# Antibody changes at a phenylalanine loop of a zinc-finger protein

A phenylalanine in a short loop between two strands marks this site on the target, a transcription factor zinc-finger domain-containing protein from the Nitrospinae/Tectomicrobia group. The binder is an antibody Fv, numbered sequentially along each chain. Binding has not been measured, and all structures and outcomes are computed predictions.

Target: MTADERRLLCPTCGMMIPIPDGTRPGDMFECPNCAGIMLRLGEKNGEEVLLPVQMISCPSCGERIPIDEETPVGTAVRHDGVDYVLTKEFGAFALEAV

Starting design: VH: QVQLQESGPGLVKPSETLSLTCAVSGYSDLSDFVVGWIRQPPGKGLEWIGSIDYGGSTFYNPSLKSRVTISVDTSKNQFSLKLSSVTAADTAVYYCAGRNKGNRKKVNWGQGTLVTVSS VL: QSVLTQPPSVSAAPGQKVTISCSGSSSNIGSGFVSWYQQLPGTAPKRLIYDYNKRSSGIPDRFSGSKSGTSATLGITGLQTGDEADYYCGTDDDDYDYVFGGGTKLEIK

Folding the sequences together gives this model.
Amino acid sequence: MTADERRLLCPTCGMMIPIPDGTRPGDMFECPNCAGIMLRLGEKNGEEVLLPVQMISCPSCGERIPIDEETPVGTAVRHDGVDYVLTKEFGAFALEAV
Amino acid sequence: QVQLQESGPGLVKPSETLSLTCAVSGYSDLSDFVVGWIRQPPGKGLEWIGSIDYGGSTFYNPSLKSRVTISVDTSKNQFSLKLSSVTAADTAVYYCAGRNKGNRKKVNWGQGTLVTVSS
Amino acid sequence: QSVLTQPPSVSAAPGQKVTISCSGSSSNIGSGFVSWYQQLPGTAPKRLIYDYNKRSSGIPDRFSGSKSGTSATLGITGLQTGDEADYYCGTDDDDYDYVFGGGTKLEIK
Repeated sequence: MTADERRLLCPTCGMMIPIPDGTRPGDMFECPNCAGIMLRLGEKNGEEVLLPVQMISCPSCGERIPIDEETPVGTAVRHDGVDYVLTKEFGAFALEAV
Repeated sequence: QVQLQESGPGLVKPSETLSLTCAVSGYSDLSDFVVGWIRQPPGKGLEWIGSIDYGGSTFYNPSLKSRVTISVDTSKNQFSLKLSSVTAADTAVYYCAGRNKGNRKKVNWGQGTLVTVSS
Repeated sequence: QSVLTQPPSVSAAPGQKVTISCSGSSSNIGSGFVSWYQQLPGTAPKRLIYDYNKRSSGIPDRFSGSKSGTSATLGITGLQTGDEADYYCGTDDDDYDYVFGGGTKLEIK
């Protein structure tokens, strides 16, 4: 008899990874196989999926802001009372105050 | 003040792997840092190769991705570029350039290093 | 051809002004942000402008940037002999992630 373990595909490494107990939709966790890669439990077409997340330091307060990798450039982001726009340079995200 | 310096062999034989290191100095906290690798063939324009943040997330030029590996060694504050299966077309000056995600007013460039691919 | 199109060269006399264009598409400039880079002879590039109109630290205000539709423009006023350089635009792109224009040589005559 085997215990039912919830596993989903990590889009970064391609491995089926275990989902931590108590993880709810929208929660984030680090891929146990990919050092430093953050994932969000999301949903596509009624099925659970893992979505890659970039962590960006808030320019105003220094706290790390999770930004889903699929987020379009130009998206408005509000943090610590400051409005930002999401931008990129050299392929990596950044936040620019509006 | 943050300084970047490229290093590695200046001559690489065809079909071998080009390997460069970018050392970052003059800074106490690189946790928000991003390094990009850019190359420039002699007499030609700039081409972005790929980038990596200090946490290890990589972003690659799709036209080069099958041959490129970019990595970071956080214990040494060193960023590495490997380009496999090189040809004469890979002869170029290779630059590393770095920025913080939070303080966007400055991009720091290394001085560049010429890598020649020849037998 | 380059994904971003720049004129190969422009020329002007000291004290004059010039503009340098960068033509792209909805896949890059139209939905994204543009940087401009100066490369003096024999040196590494340096970024002049980011997010299409913001100057990098230490860049004088005679350098300016703008964007309209799928094109971006670098403006340089009060031209000096030290401005003779190659100028590149750069931007994120839906297909290529980050691309540079082909470059524009500014000659000061």

Binder residues are labelled VH or VL, and their contact partners belong to the target. Each step is compared with the reference, the best design so far.

## Step 1: VL Asn51, Arg54 and His92

VL takes asparagine in place of Asp51, arginine in place of Lys54 and histidine in place of Asp92. The originals contact Thr87, Glu96 and Lys88, respectively. These changes yield a binder predicted to equal the reference, which stays.

VL Asn51 removes a like charge near Glu96, but Arg54 trades the Glu96 salt bridge for a bond to the Ala97 backbone, so the effects may cancel. VL His92 still meets Lys88.

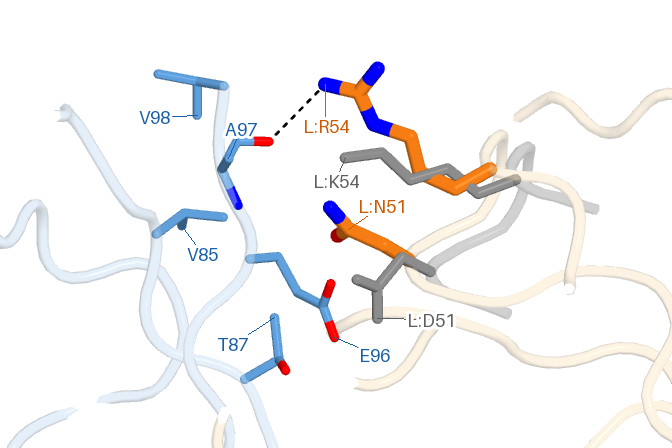
VL Asn51 and Arg54 near Thr87, Glu96 and Ala97, with old side chains gray, new ones orange and target residues blue. Dashes in these pictures mark polar contacts in a single prediction; the text counts only contacts that most of the models share.

## Step 2: VH Arg55, VL Asp31 and Gly92

Arginine goes in place of VH Gly55, aspartate in place of VL Ser31 and glycine in place of VL Asp92. The first two originals graze the target, while the third rests on Lys88. With these changes, recognition is expected to deteriorate.

No reliable pose emerges to explain the loss.

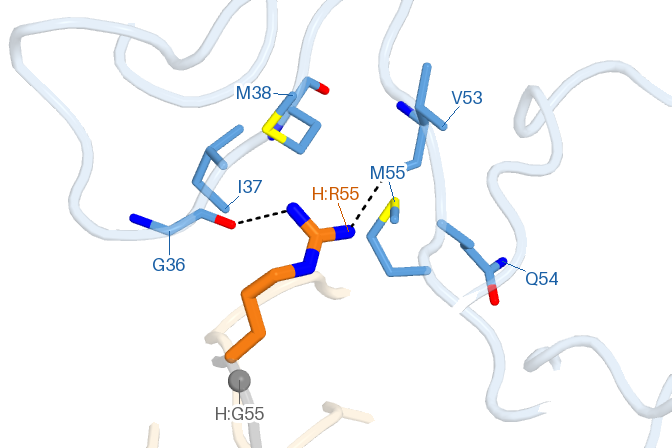
VH Arg55 with target Gly36, Ile37 and Gln54.

## Step 3: VH Gln107 and VL His35

Glutamine goes in place of VH Val107, which skims Glu89 and Phe90, and histidine in place of VL Ser35, which hydrogen-bonds to Glu89. Predicted binding is higher, and this becomes the reference.

VH Gln107 now bonds to Glu89, while VL His35 lies against it and bonds to the Lys88 backbone. Fuller polar contact around the glutamate probably helps, though neither change is isolated.

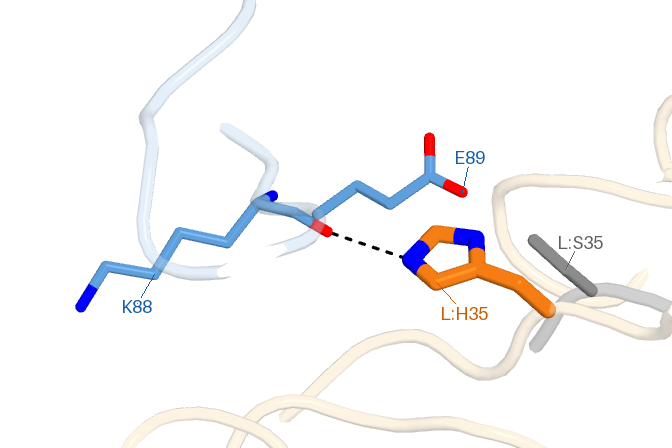
VL His35 with target Lys88 and Glu89.

## Step 4: VH Lys36

The binder is modified with lysine in place of VH Gly36, which lightly touches Phe90. Its computed affinity falls sharply.

The pose is uncertain, but a long, charged side chain probably cannot fit beside the phenylalanine.

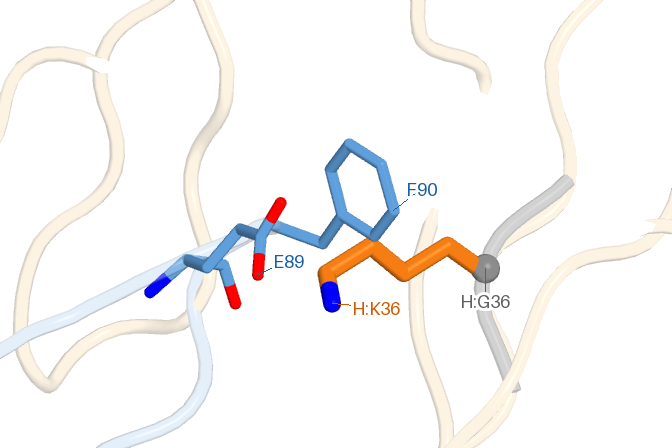
VH Lys36, laid onto the earlier pose, with target Glu89 and Phe90.

## Step 5: VH Trp99

Tryptophan goes in place of VH Arg99, which forms a salt bridge with Glu89 and bonds to the Glu89 and Ala92 backbones. Following this change, modelled binding is unaltered, and the reference stays.

The indole covers Glu89, Phe90, Ala92 and Ala94, so packing may compensate for the lost polar contacts.

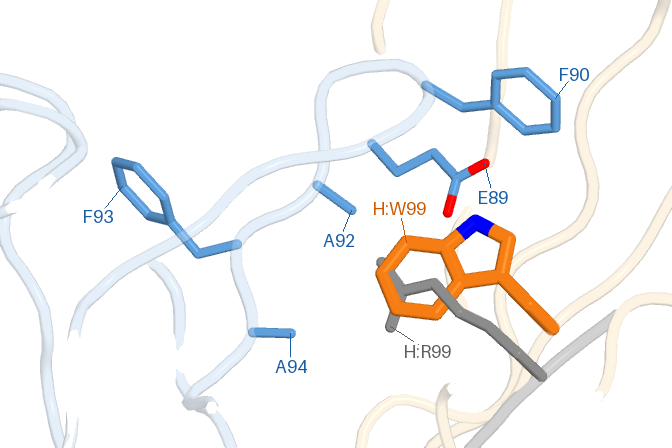
VH Trp99 with target Glu89, Phe90, Ala92 and Ala94.

## Step 6: VH Tyr99

The variant with tyrosine in place of VH Arg99, the same Glu89 partner, is predicted to engage the target as strongly as the reference. Arginine is retained.

Tyrosine keeps the Glu89 backbone bond and leans on Glu89 and Phe90, apparently another even exchange of charge for packing.

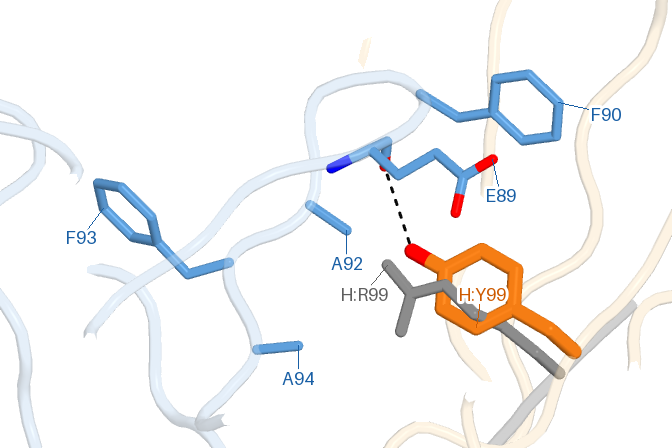
VH Tyr99 with target Glu89 and Phe90.

## Step 7: VH Tyr51 and VL Asn51

Tyrosine goes in place of VH Ser51, which bonds to the Phe90 backbone, and asparagine in place of VL Asp51, which bonds to Thr87. The pair yields a far looser predicted binder.

VH Tyr51 loses the backbone bond and takes over Gly91 and Ala92 from VH Phe59. VL Asn51 bonds to Glu96 and is tolerated in step 1, making crowding by tyrosine the likelier cause.

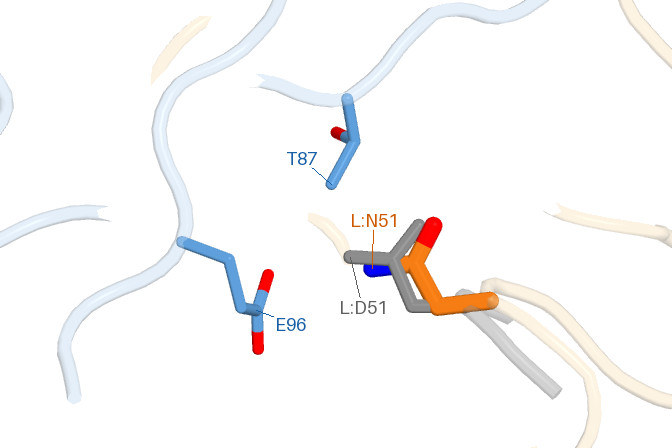
VL Asn51 with target Thr87 and Glu96.

## Step 8: VH Leu59 and VL Ile50

Leucine goes in place of VH Phe59, which covers Gln54, Gly91 and Ala92, and isoleucine in place of VL Tyr50, which brushes Glu96. Should both be made, recognition is predicted to deteriorate.

VH Leu59 reaches only Gly91, and VL Ile50 makes no lasting contact. Lost aromatic surface is a plausible reason.

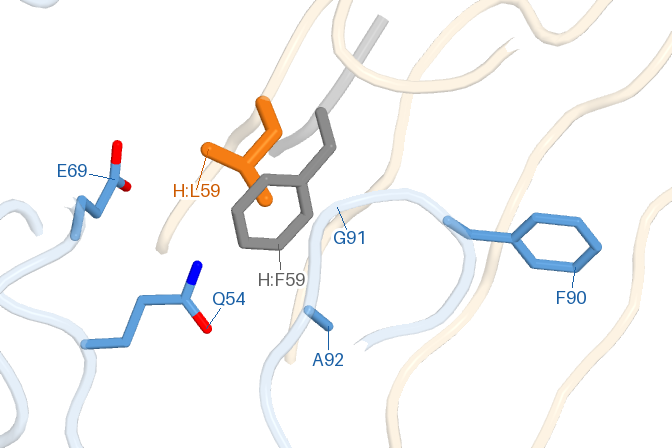
VH Leu59 with target Gln54, Gly91 and Ala92.

## Step 9: VL Tyr32

For tyrosine in place of VL Gly32, a CDR-L1 residue that scarcely reaches Val73, computed binding is higher. This variant becomes the reference.

The ring rests against Val73 and Lys88, probably filling space that glycine leaves empty. VL Tyr50 also gains a hydrogen bond to Glu96, and VL Asp92 one to the Gly91 backbone.

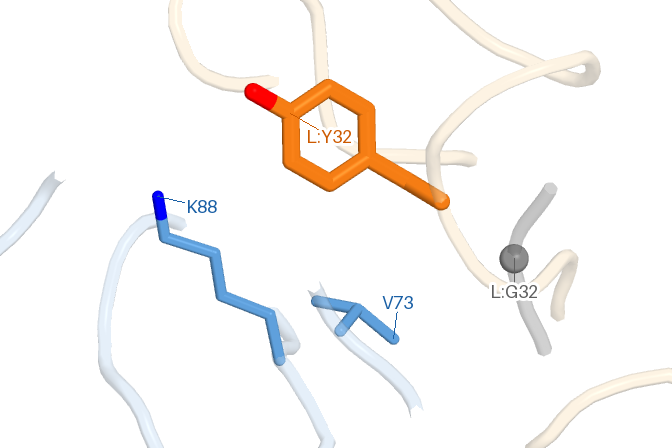
VL Tyr32 with target Val73 and Lys88.

## Step 10: VH Gln59 and VL Ile33

The binder receives glutamine in place of VH Phe59, which covers Gln54, Gly91 and Ala92, and isoleucine in place of VL Phe33, which covers Val73, Val85 and Thr87. Its predicted affinity falls steeply.

There is no dependable pose. Removing two broad rings may strip packing from both flanks of the site.

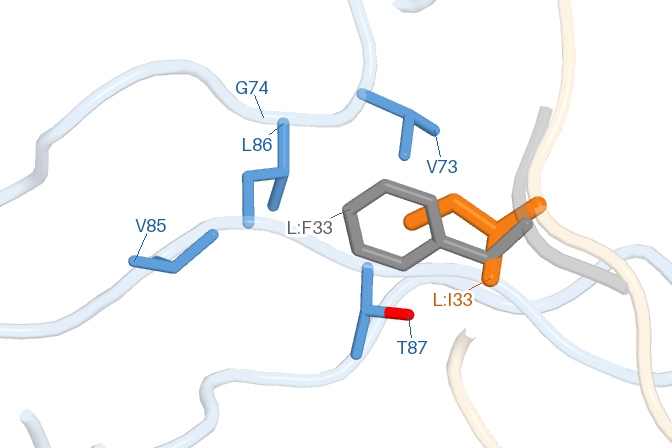
VL Ile33, laid onto the earlier pose, with target Val73, Val85 and Thr87.

## Step 11: VH Val107 and VL Tyr92

Valine returns in place of VH Gln107, a Glu89 partner, and tyrosine goes in place of VL Asp92, which touches Lys88 and bonds to the Glu89 and Gly91 backbones. Following these changes, modelled binding is greatly reduced.

No pose is convincing. Lost hydrogen bonds, the bulk of tyrosine or both could be responsible.

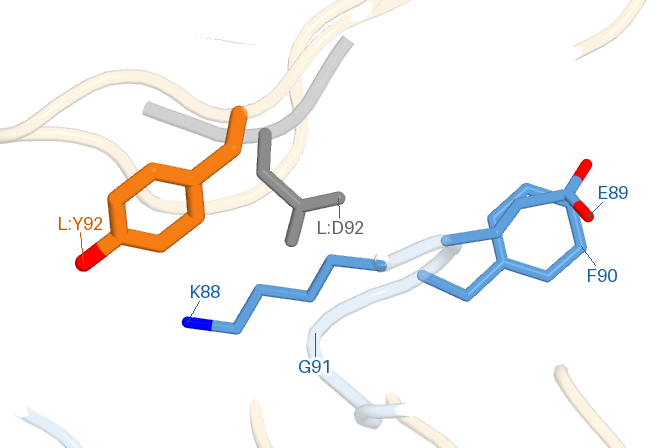
VL Tyr92, laid onto the earlier pose, with target Lys88 through Gly91.

## Step 12: VH Tyr99, Arg101 and Val102

VH takes tyrosine in place of Arg99, arginine in place of Lys101 and valine in place of Gly102. In the current reference, the first only grazes Phe93 and Ala94, and the others skim Pro59. The variant is predicted to engage the target more strongly and becomes the reference.

VH Tyr99 meets Glu89 and Phe90. VH Arg101 bonds to Gln54 and the Phe93 backbone while lying across Ile56 and Ala94, and VH Val102 covers Ser57 and Pro59. Tyrosine alone is neutral in step 6, so the wider CDR-H3 footprint probably matters.

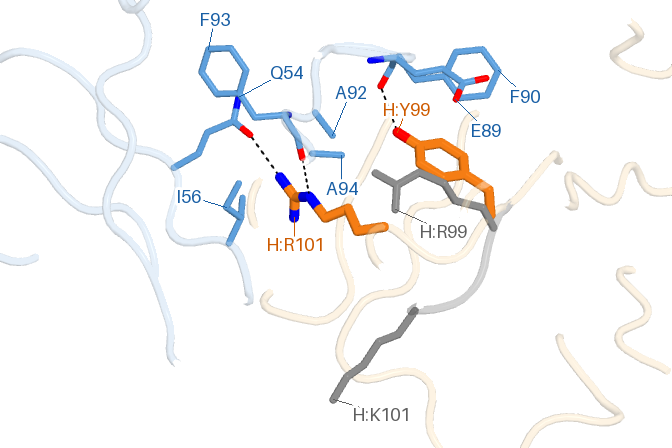
VH Arg101 and Tyr99 with target Gln54, Ile56, Glu89 and Phe90, the old binder laid onto the new pose.

## Step 13: VH Asn32, Gln106 and VL Glu92

Asparagine goes in place of VH Asp32, which contacts Ser57 and Arg64, glutamine in place of the unengaged VH Lys106, and glutamate in place of VL Asp92, which contacts Lys88 and Gly91. These yield an equivalent predicted binder and are not kept.

VH Asn32 holds Ser57 but loses the Arg64 salt bridge, which appears dispensable here. VL Glu92 adds a Phe90 backbone bond.

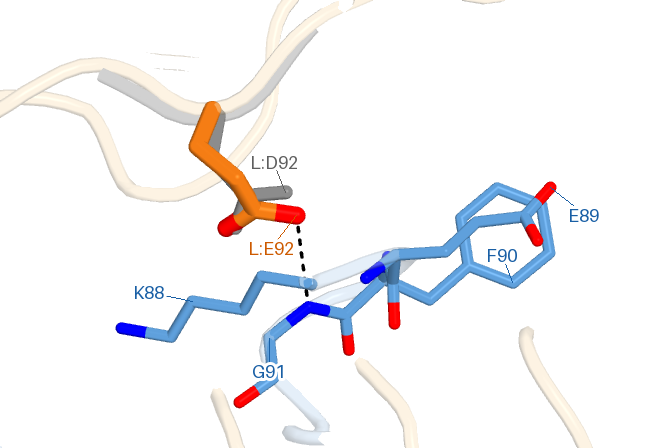
VL Glu92 with target Lys88, Phe90 and Gly91.

## Step 14: VL Glu92

With only glutamate in place of VL Asp92, beside Lys88 and Gly91, recognition is expected to continue unaltered. The reference stays.

The Phe90 backbone bond recurs, but VL Tyr32 loses Lys88, possibly offsetting it.

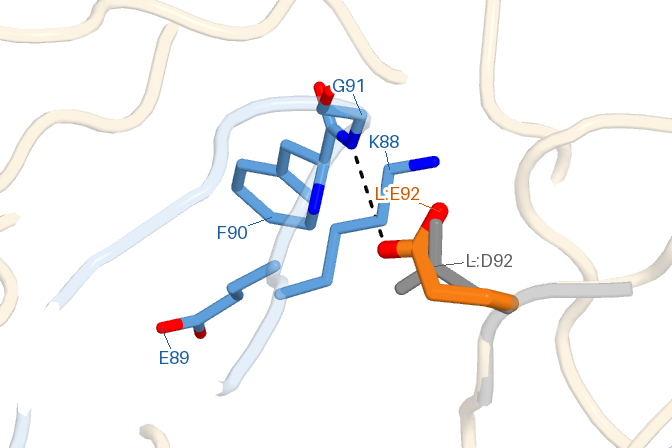
VL Glu92 with target Lys88 through Gly91.

## Step 15: VH Thr57 and VL Glu92

Threonine in place of VH Ser57, which brushes Gly36 and Ile37, accompanies glutamate in place of VL Asp92. Predicted binding is steady, and neither is kept.

VL Glu92 behaves as before. VH Thr57 bonds to the Gly36 backbone, a peripheral contact that seems to add little.

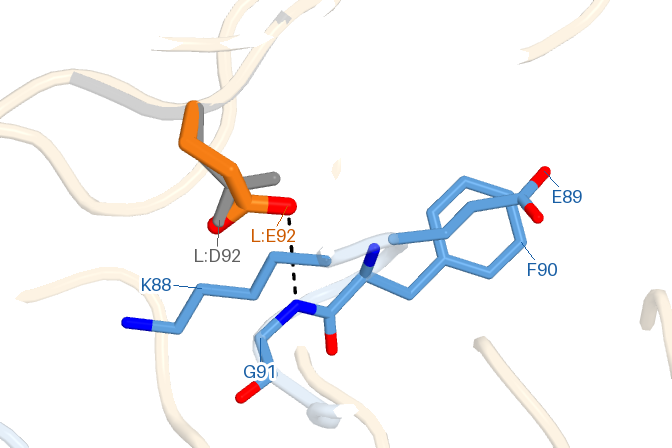
VL Glu92 beside target Lys88, Phe90 and Gly91.

## Step 16: VH His101, Asn104 and VL His98

The binder receives histidine in place of VH Arg101, which bonds to Gln54 and Phe93, asparagine in place of VH Arg104, which pairs with Glu89 and Glu96, and histidine in place of VL Tyr98, which touches Phe90. Its computed affinity falls sharply.

VH His101 keeps its packing but loses both bonds, and VH Asn104 loses both salt bridges. VL His98 retains Phe90, so the missing arginines are the likelier cause.

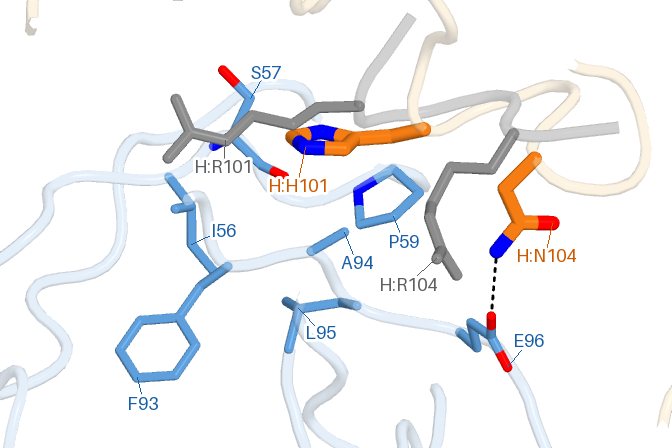
VH His101 and Asn104 with target Ile56, Ala94 and Glu96.

## Step 17: VH Tyr34 and Tyr104

Tyrosine goes in place of both VH Val34, which touches Ala92, and VH Arg104, the partner of Glu89 and Glu96. Following these changes, predicted binding is reduced.

VH Tyr34 still meets Ala92, while VH Tyr104 rests on Thr87 and Ala94. That packing probably cannot replace two salt bridges, although either change may contribute.

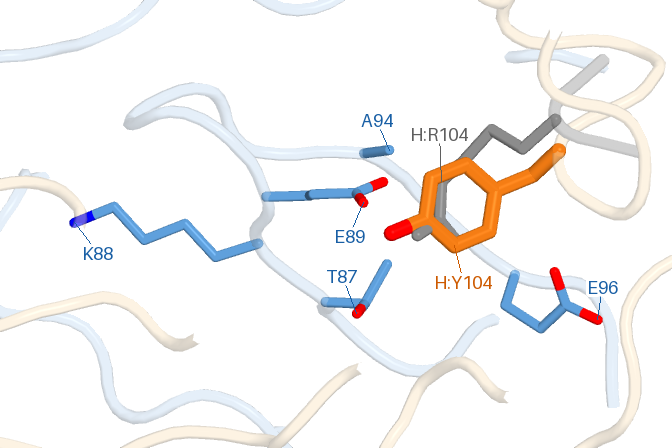
VH Tyr104 with target Thr87, Glu89, Ala94 and Glu96.

## Final design and site preferences

The best design comes from step 12 and is predicted to bind far better than the start. It carries VH Tyr99, Arg101, Val102 and Gln107 with VL Tyr32 and His35.

Final design: VH: QVQLQESGPGLVKPSETLSLTCAVSGYSDLSDFVVGWIRQPPGKGLEWIGSIDYGGSTFYNPSLKSRVTISVDTSKNQFSLKLSSVTAADTAVYYCAGYNRVNRKKQNWGQGTLVTVSS VL: QSVLTQPPSVSAAPGQKVTISCSGSSSNIGSYFVHWYQQLPGTAPKRLIYDYNKRSSGIPDRFSGSKSGTSATLGITGLQTGDEADYYCGTDDDDYDYVFGGGTKLEIK

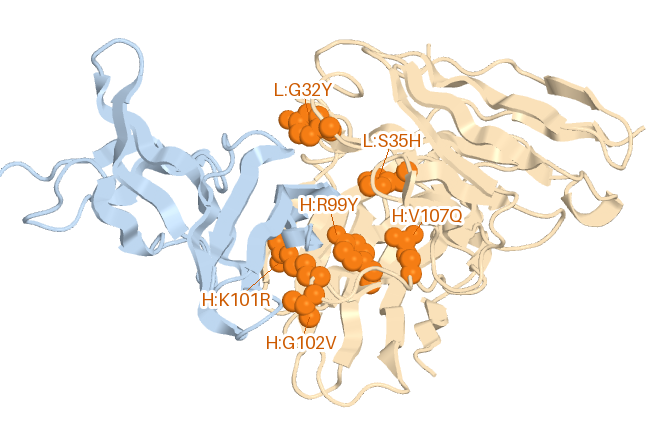
The final complex, with the target pale blue, the binder pale orange and changed side chains as orange spheres.

The predictions favor enclosing target Phe90 with hydrophobic and aromatic side chains at VH 38, 48 and 99 and VL 98. Target Glu89 suits polar or positive partners, namely VH Gln107 and Arg104 and VL His35 and Arg47. On the flanks, they favor rings at VH 59, VL 32 and VL 33, with arginine and valine at VH 101 and 102.

VH 99 tolerates arginine or an aromatic ring, and VL 92 accepts aspartate, glutamate or histidine. Although mostly drawn from combined changes, the predictions argue against bulk at VH Gly36 or Ser51, glycine or tyrosine at VL 92, and removing the flanking rings or VH Arg101 and Arg104.